Researcher: The target is a bacterial HIT family protein: MNFQLHPRLEQDCIEIGRLSLSRLLLMNDSQYPWCILVPEREDISEIYQLSPTDQQQLQQESCLLSKTLAEIYNADKMNIAAIGNMVPQLHIHHIVRYRNDRAWPAPVWGQFDAIPYGKKQLKEQISVIKLAMKAALID

The starting binder is a nanobody: QVQLVESGGGLVQAGGSLRLSCAASGITVSKYNMAWYRQDPGKQRALVARIYTVGITLYDDSVKGRFTISRDNAKNTVHLQMNSLKPEDTAVYYCNALKGMRSPGYWGQGTQVTVSS

Here is the predicted structure of the unmutated complex.
């Protein structure tokens, strides 16, 4: 398998771990609890290019991640999107939204520059997500 | 309207134990991510322990294995059991209730813990 994560995702995100199909990333923007699933398949830019079995697996992983984030972070809403204009590699955003968050009610794109996590805050977020996703994470 | 009231602080010899309590009114502790922070002299408040609504607990490395955060939903209280206390644990300890990552959340007034050598 020759899967490689797109350099922009490596630059902008912190890896949490791997699920059966997808790599799980945390976007380094402390304004929103924001995770990304990247199906570990070569040359995939769109969901329909995945096999039917992988499409089902992606849906299961996305639903589990969405529920987990909503519970940990007390979401008012989850935003889920595949927007690949800058990064064509298929990646699925999962963003916790609050009615009083900085960008509400707009999508987060184009609103504000990212605000990186502080070191201790980052360590906490990685730890809680890993523990909450433990049953599905490989390793 | 929301109140968090800490109790159980005081003076203790190194190696001793204290149990802090946080009584909440105006919120239901089971619906919040509850935490203990402490403030060392001349520093910002630092996280000591957090208990998430889903029951996951996290601890700062300096207290792991010595402190235990717990929640009593029936009494609407959160506790911090502090064992094997060290002089470095001397601080004002604050209860915090946070819904999600929404800063600043609700804060108590704090309780002093002093550990003498």

Where do they meet?

Modeller: The binder's CDR2 lies against target helices carrying Glu71, Ile72 and the stretch from Lys123 to Ala132, while CDR3 reaches target Pro33, Asn74, Tyr98 and Tyr117. Numbering is sequential along each chain, without an antibody scheme. All structures and binding effects here are computed, not measured.

Researcher: The opening round changes binder Arg50 to Glu, in CDR2. What happens?

Modeller: Arg50 forms a salt bridge with target Glu124, and the variant is predicted to bind far worse. Glu50 finds no steady partner, and binder Tyr52 and Leu58 lose contacts too. Like charges probably repel where opposite charges attracted.

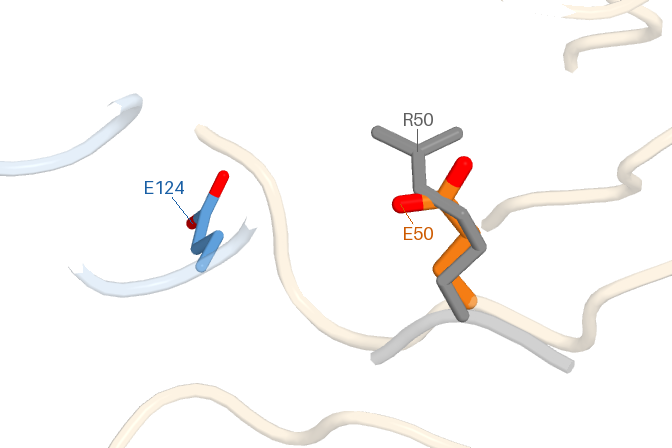
Arg50 to Glu beside target Glu124, with the old side chain gray, the new one orange and target residues blue. Each close-up shows one of several predicted models, with close polar atoms joined by dashes; only those that persist from model to model count as bonds in the text.

Researcher: What about binder Met101 to Lys, in CDR3?

Modeller: Met101 rests against target Pro33, Tyr73, Tyr117 and Gln125, and its backbone hydrogen-bonds to target Tyr98. This substitution is predicted to destabilize the complex. Lysine keeps Pro33 and Tyr98 but loses the others, perhaps because its charge is awkward in this partly aromatic patch.

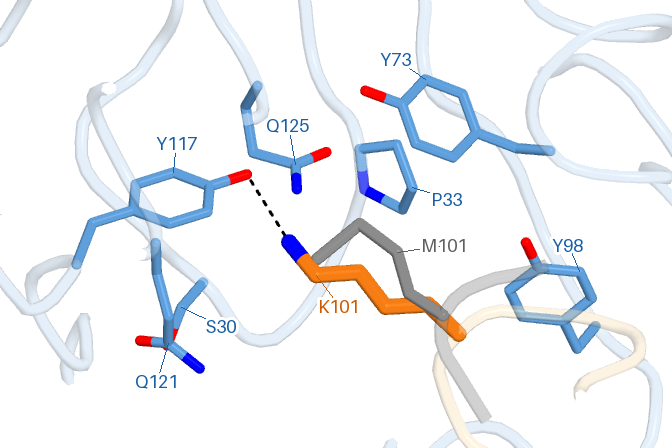
Met101 to Lys, with target Pro33, Tyr73, Tyr98 and Tyr117.

Researcher: And binder Arg50 to Gln?

Modeller: This replaces the salt-bridge partner of target Glu124 with a neutral amide, and predicted binding is far worse. No reliable pose emerges, but the result suggests that merely avoiding repulsion is insufficient.

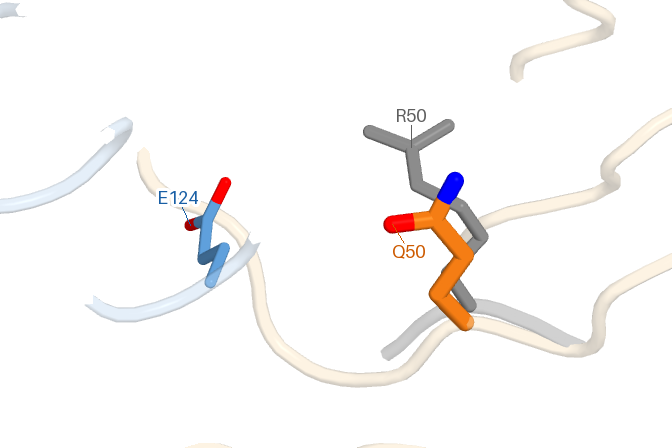
Arg50 to Gln near target Glu124.

Researcher: How does binder Lys31 to Thr fare, in CDR1?

Modeller: Lys31 only grazes target Asn74. Predicted binding is essentially unchanged, so the parent sequence, the best design so far, stays. Threonine is equally peripheral, which probably explains the indifference.

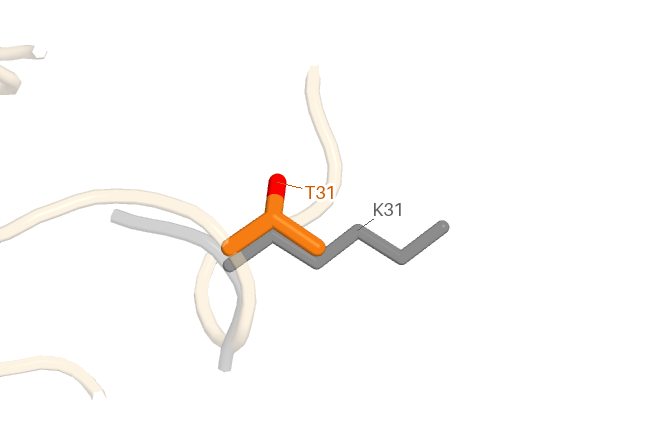
Lys31 to Thr, with no target residue near enough to draw.

Researcher: Next is binder Leu58 to His, in CDR2.

Modeller: Leu58 lies against target Glu124, Ser127 and Val128. The variant is predicted to bind better and becomes the parent sequence. Histidine keeps only Glu124, and binder Met101 leaves target Tyr117, so the contacts do not explain the gain. A flat ring may suit this helix surface.

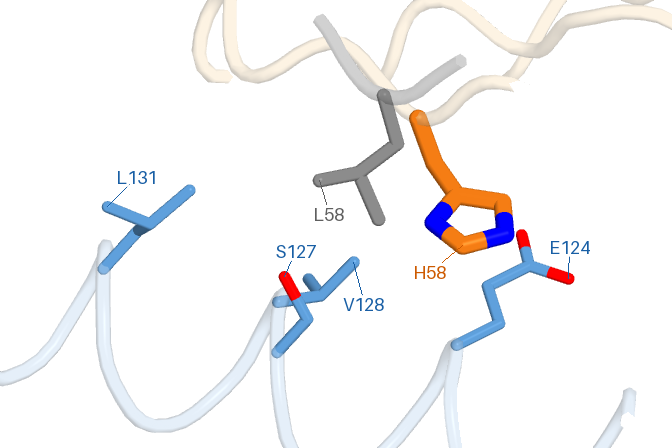
Leu58 to His, with target Glu124, Ser127, Val128 and Leu131.

Researcher: On that parent, what does binder Arg50 to His do?

Modeller: Arg50 still pairs with target Glu124, and the substitution is predicted to destabilize the complex. His50 hydrogen-bonds to Glu124, while binder Val54 gains contact with target Ile72 and binder Lys99 a salt bridge with target Asp76. Even so, a short, mostly neutral ring seems an incomplete replacement for arginine.

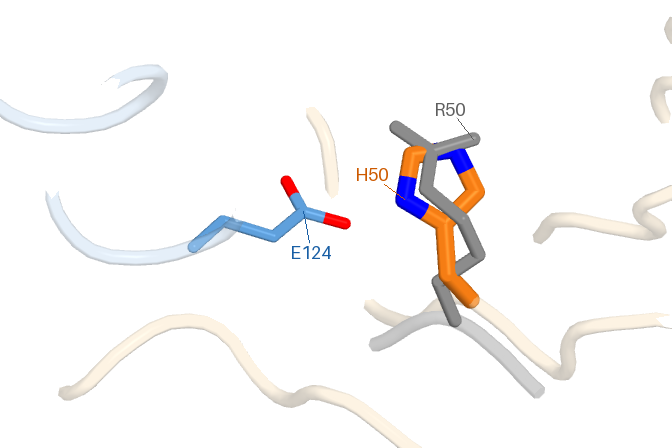
Arg50 to His beside target Glu124.

Researcher: What about binder Tyr52 to Glu, in CDR2?

Modeller: Tyr52 sits against target Ile72 and Val128 and hydrogen-bonds to target Glu124 and Gln125. With glutamate, the design is predicted to bind far worse. Its pose is uncertain, but losing the ring and bringing an acid near Glu124 are both plausible costs.

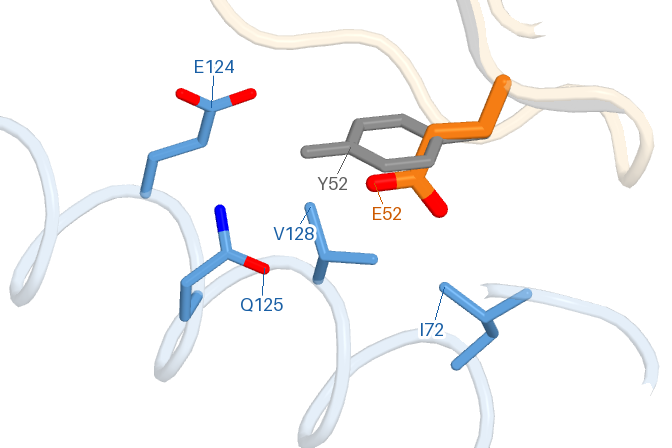
Tyr52 to Glu, laid onto the parent's pose, with target Ile72, Glu124, Gln125 and Val128.

Researcher: And binder Gly100 to Glu, in CDR3?

Modeller: In this parent, Gly100 just brushes target Tyr73, Asn74 and Tyr98. Predicted binding hardly moves, and the substitution is not kept. Glu100 leans on Tyr98, while binder Arg102 trades target Asp76 and Tyr98 for Gln31, and binder Lys99 gains a backbone hydrogen bond to Asn74. The gains and losses may cancel.

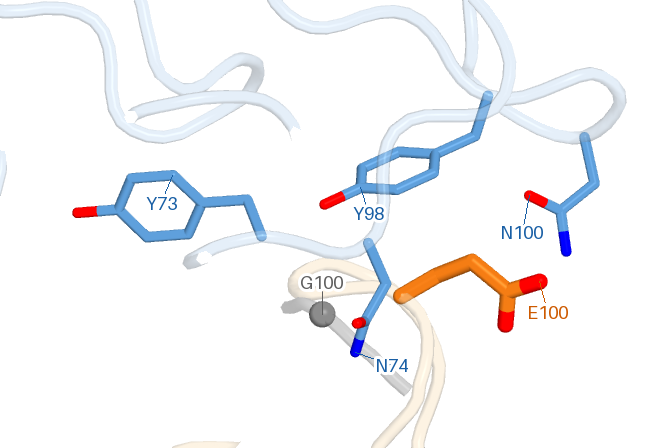
Gly100 to Glu, with target Tyr73, Asn74, Tyr98 and Asn100.

Researcher: How about binder Tyr52 to His?

Modeller: A smaller ring replaces the one touching target Ile72, Val128, Glu124 and Gln125. This is predicted to destabilize the complex greatly, and no dependable pose results. Histidine probably cannot both cover the hydrophobic residues and reach the polar ones.

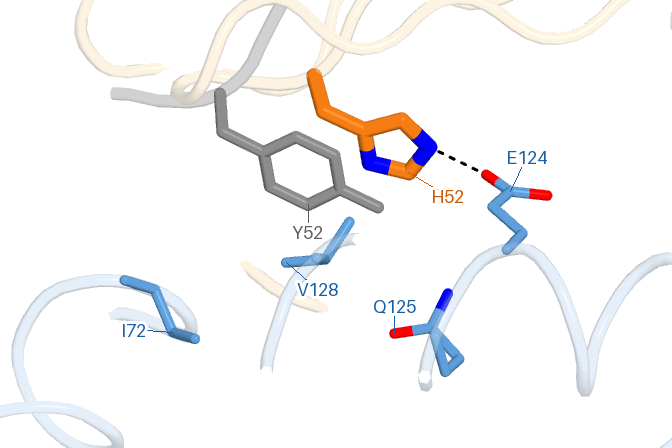
Tyr52 to His, with target Ile72, Glu124, Gln125 and Val128.

Researcher: The next round takes binder Thr53 to Ile, in CDR2.

Modeller: Thr53 hydrogen-bonds to the backbone of target Glu71. The variant is predicted to bind about as well, and the parent stays. Isoleucine lacks the hydroxyl but settles against target Asn74, which may compensate. Binder Arg102 also gives up target Asp76 and touches target Asn100.

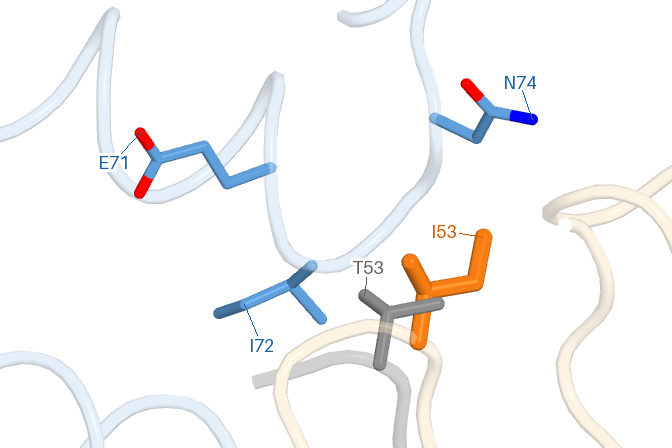
Thr53 to Ile, with target Glu71, Ile72 and Asn74.

Researcher: What follows from binder His58 to Phe?

Modeller: His58 touches only target Glu124. Phenylalanine is predicted to stabilize the complex and is carried forward. It spreads across target Lys123, Glu124 and Ser127, and binder Arg102 gains a hydrogen bond to the backbone of target Asn74. The larger, nonpolar ring probably covers the carbon-rich parts of these helix side chains better.

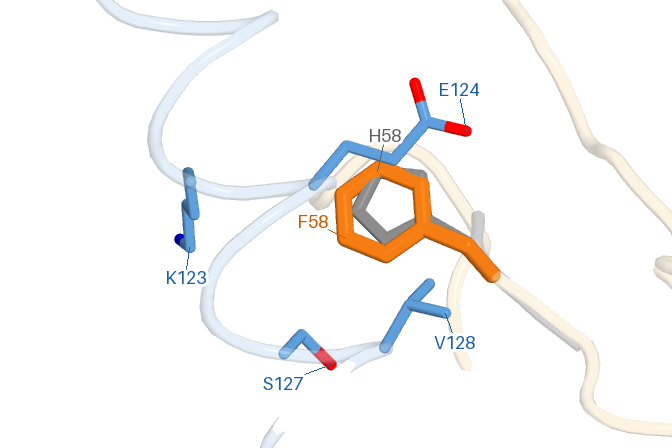
His58 to Phe, with target Lys123, Glu124, Ser127 and Val128.

Researcher: And binder Arg102 to Gly, in CDR3?

Modeller: Arg102 has that bond to target Asn74, a salt bridge with target Asp76 and contact with target Tyr98. The variant is predicted to bind better and becomes the parent sequence. Gly102 hardly meets the target, but binder Asn33 and Thr53 now hydrogen-bond to Asn74, while binder Tyr52, Gly100 and Met101 lose hydrogen bonds. Glycine's flexibility may let the loop settle more favorably.

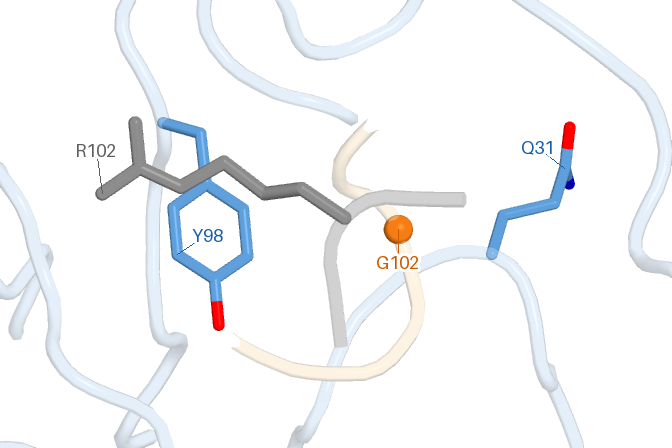
Arg102 to Gly, with the old binder laid onto the new pose, beside target Gln31 and Tyr98.

Researcher: What does binder Arg50 to Tyr do?

Modeller: It removes the charge facing target Glu124, and the design is predicted to bind far worse. The pose is unresolved, though a bulky neutral ring presumably cannot stand in for the salt bridge.

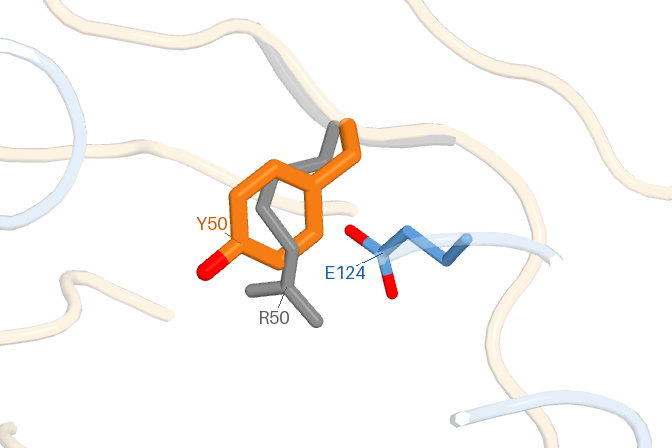
Arg50 to Tyr, laid onto the parent's pose, near target Glu124.

Researcher: And binder Gly102 to Ser?

Modeller: Gly102 only skims target Gln31, Tyr98 and Asp101. Serine is predicted to destabilize the complex. It makes little contact itself, but binder Asn33 and Thr53 loosen on target Asn74, and binder Gly100 loses a backbone hydrogen bond to Tyr98. This suggests that glycine's backbone freedom matters beyond small size.

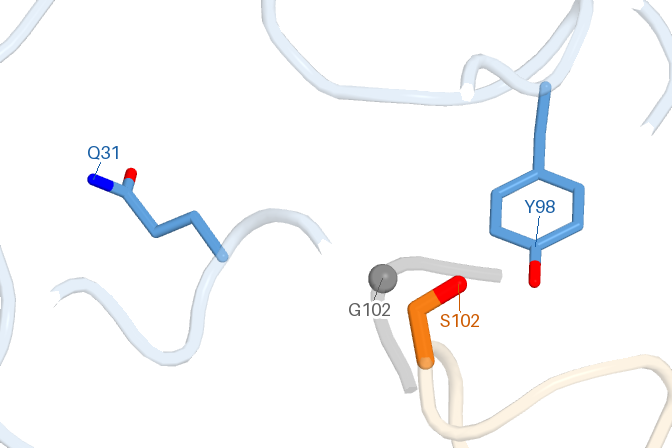
Gly102 to Ser, with target Gln31 and Tyr98.

Researcher: How does binder Thr53 to Ser compare?

Modeller: Thr53 now hydrogen-bonds to target Asn74 and the backbone of target Glu71, and also nestles against Asn74. Predicted binding is about level, so threonine stays. Serine keeps the hydrogen bonds without the packing, suggesting that the methyl group adds little.

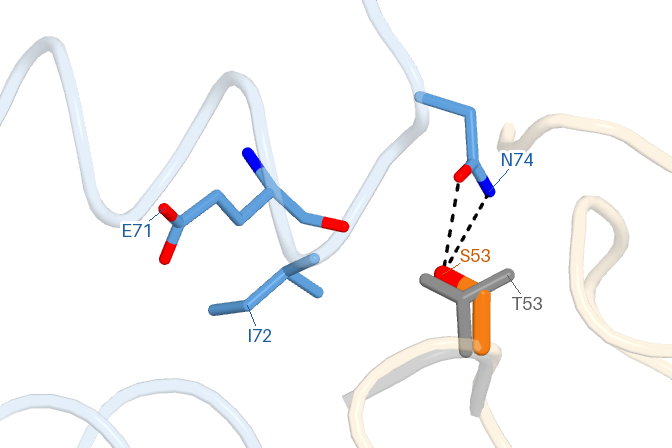
Thr53 to Ser, with target Glu71, Ile72 and Asn74.

Researcher: What about binder Met101 to Lys on this parent?

Modeller: Here Met101 contacts target Pro33, Tyr117 and Gln125. Lysine is again predicted to bind worse. It shifts to target Tyr98 and the backbone of target Ser30, while binder Asn33 and Thr53 lose their hold on target Asn74. The charged tip seems to avoid methionine's site.

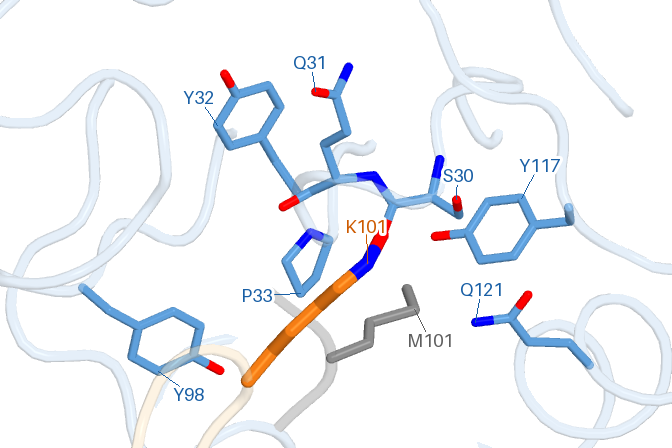
Met101 to Lys, with target Ser30, Pro33, Tyr98 and Tyr117.

Researcher: And binder Tyr52 to Trp?

Modeller: Tyr52 covers target Ile72 and Val128 and hydrogen-bonds to target Glu124. The substitution is predicted to destabilize the complex severely. Tryptophan keeps those contacts and adds target Tyr73, yet binder Asn33 and Thr53 lose target Asn74. The bulkier ring may displace its neighbors, so more contact need not mean a better fit.

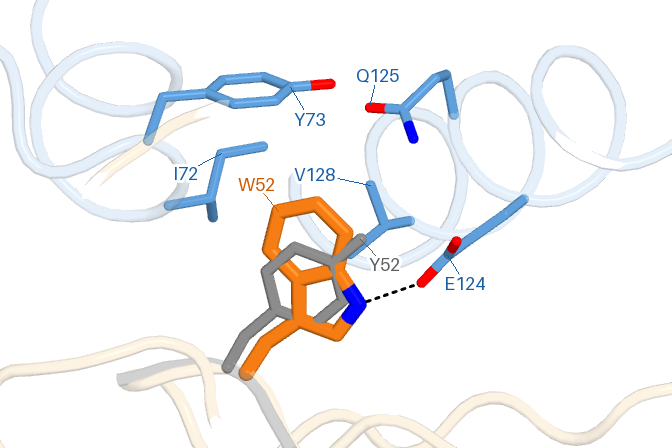
Tyr52 to Trp, with target Ile72, Tyr73, Glu124 and Val128.

Researcher: What happens with binder Met101 to Asn?

Modeller: Met101 lies against target Pro33, Tyr117 and Gln125. Asparagine is predicted to bind about equally well, and the parent stays. It keeps Pro33 and hydrogen-bonds to Tyr117 and the backbone of target Ser30. Neutral polar contacts can apparently replace methionine's packing.

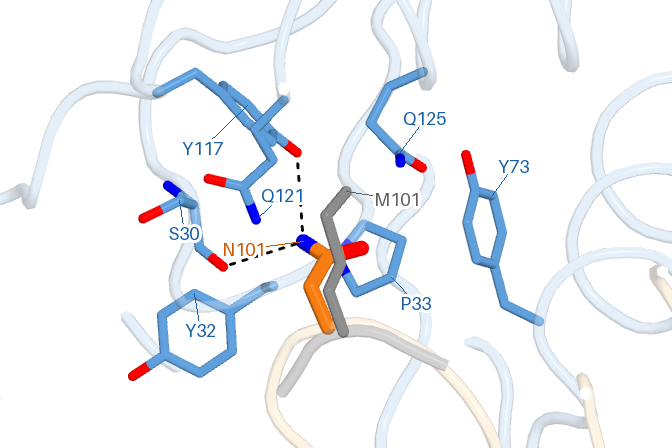
Met101 to Asn, with target Ser30, Pro33, Tyr117 and Gln125.

Researcher: Which design is best overall?

Modeller: The one carrying Leu58 to Phe, reached through histidine, and Arg102 to Gly. It is predicted to bind far better than the start, with a confidently modelled interface.

Its sequence is: QVQLVESGGGLVQAGGSLRLSCAASGITVSKYNMAWYRQDPGKQRALVARIYTVGITFYDDSVKGRFTISRDNAKNTVHLQMNSLKPEDTAVYYCNALKGMGSPGYWGQGTQVTVSS

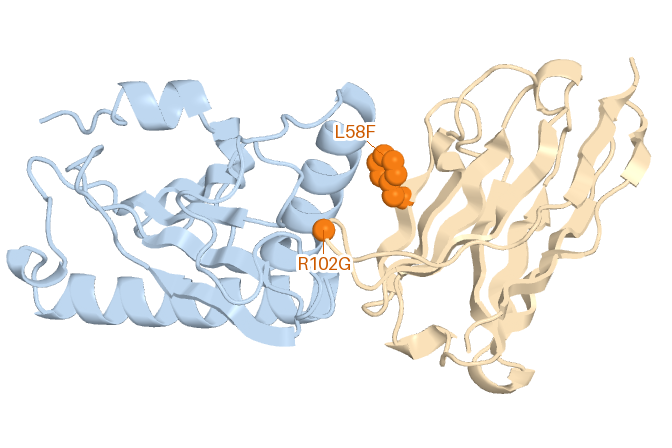
The final complex, with the target pale blue, the binder pale orange and the side chains changed from the start as orange spheres.

Researcher: So what does this target want from a binder?

Modeller: The predictions favor binder Arg50 pairing with target Glu124, and binder Tyr52 spanning target Ile72 and Val128 while hydrogen-bonding to that same glutamate. Every replacement tried at either position weakens predicted binding. They also favor a flat, nonpolar ring at binder position 58, over target Lys123, Glu124 and Ser127, and flexible glycine at binder position 102.

Binder position 101 accepts neutral methionine or asparagine beside target Pro33 and Tyr117, and binder positions 31, 53 and 100 tolerate the substitutions tried. The final model also places binder Ile56 on target Val128, Leu131 and Ala132, and pairs binder Asp60, Asp61 and Lys99 with target Lys120, Lys123 and Asp76 respectively, though no round tests these.

In the binder, the predictions argue against losing the positive charge at 50, putting an acid or a smaller or larger ring at 52, placing lysine at 101, or adding even serine's small side chain at 102.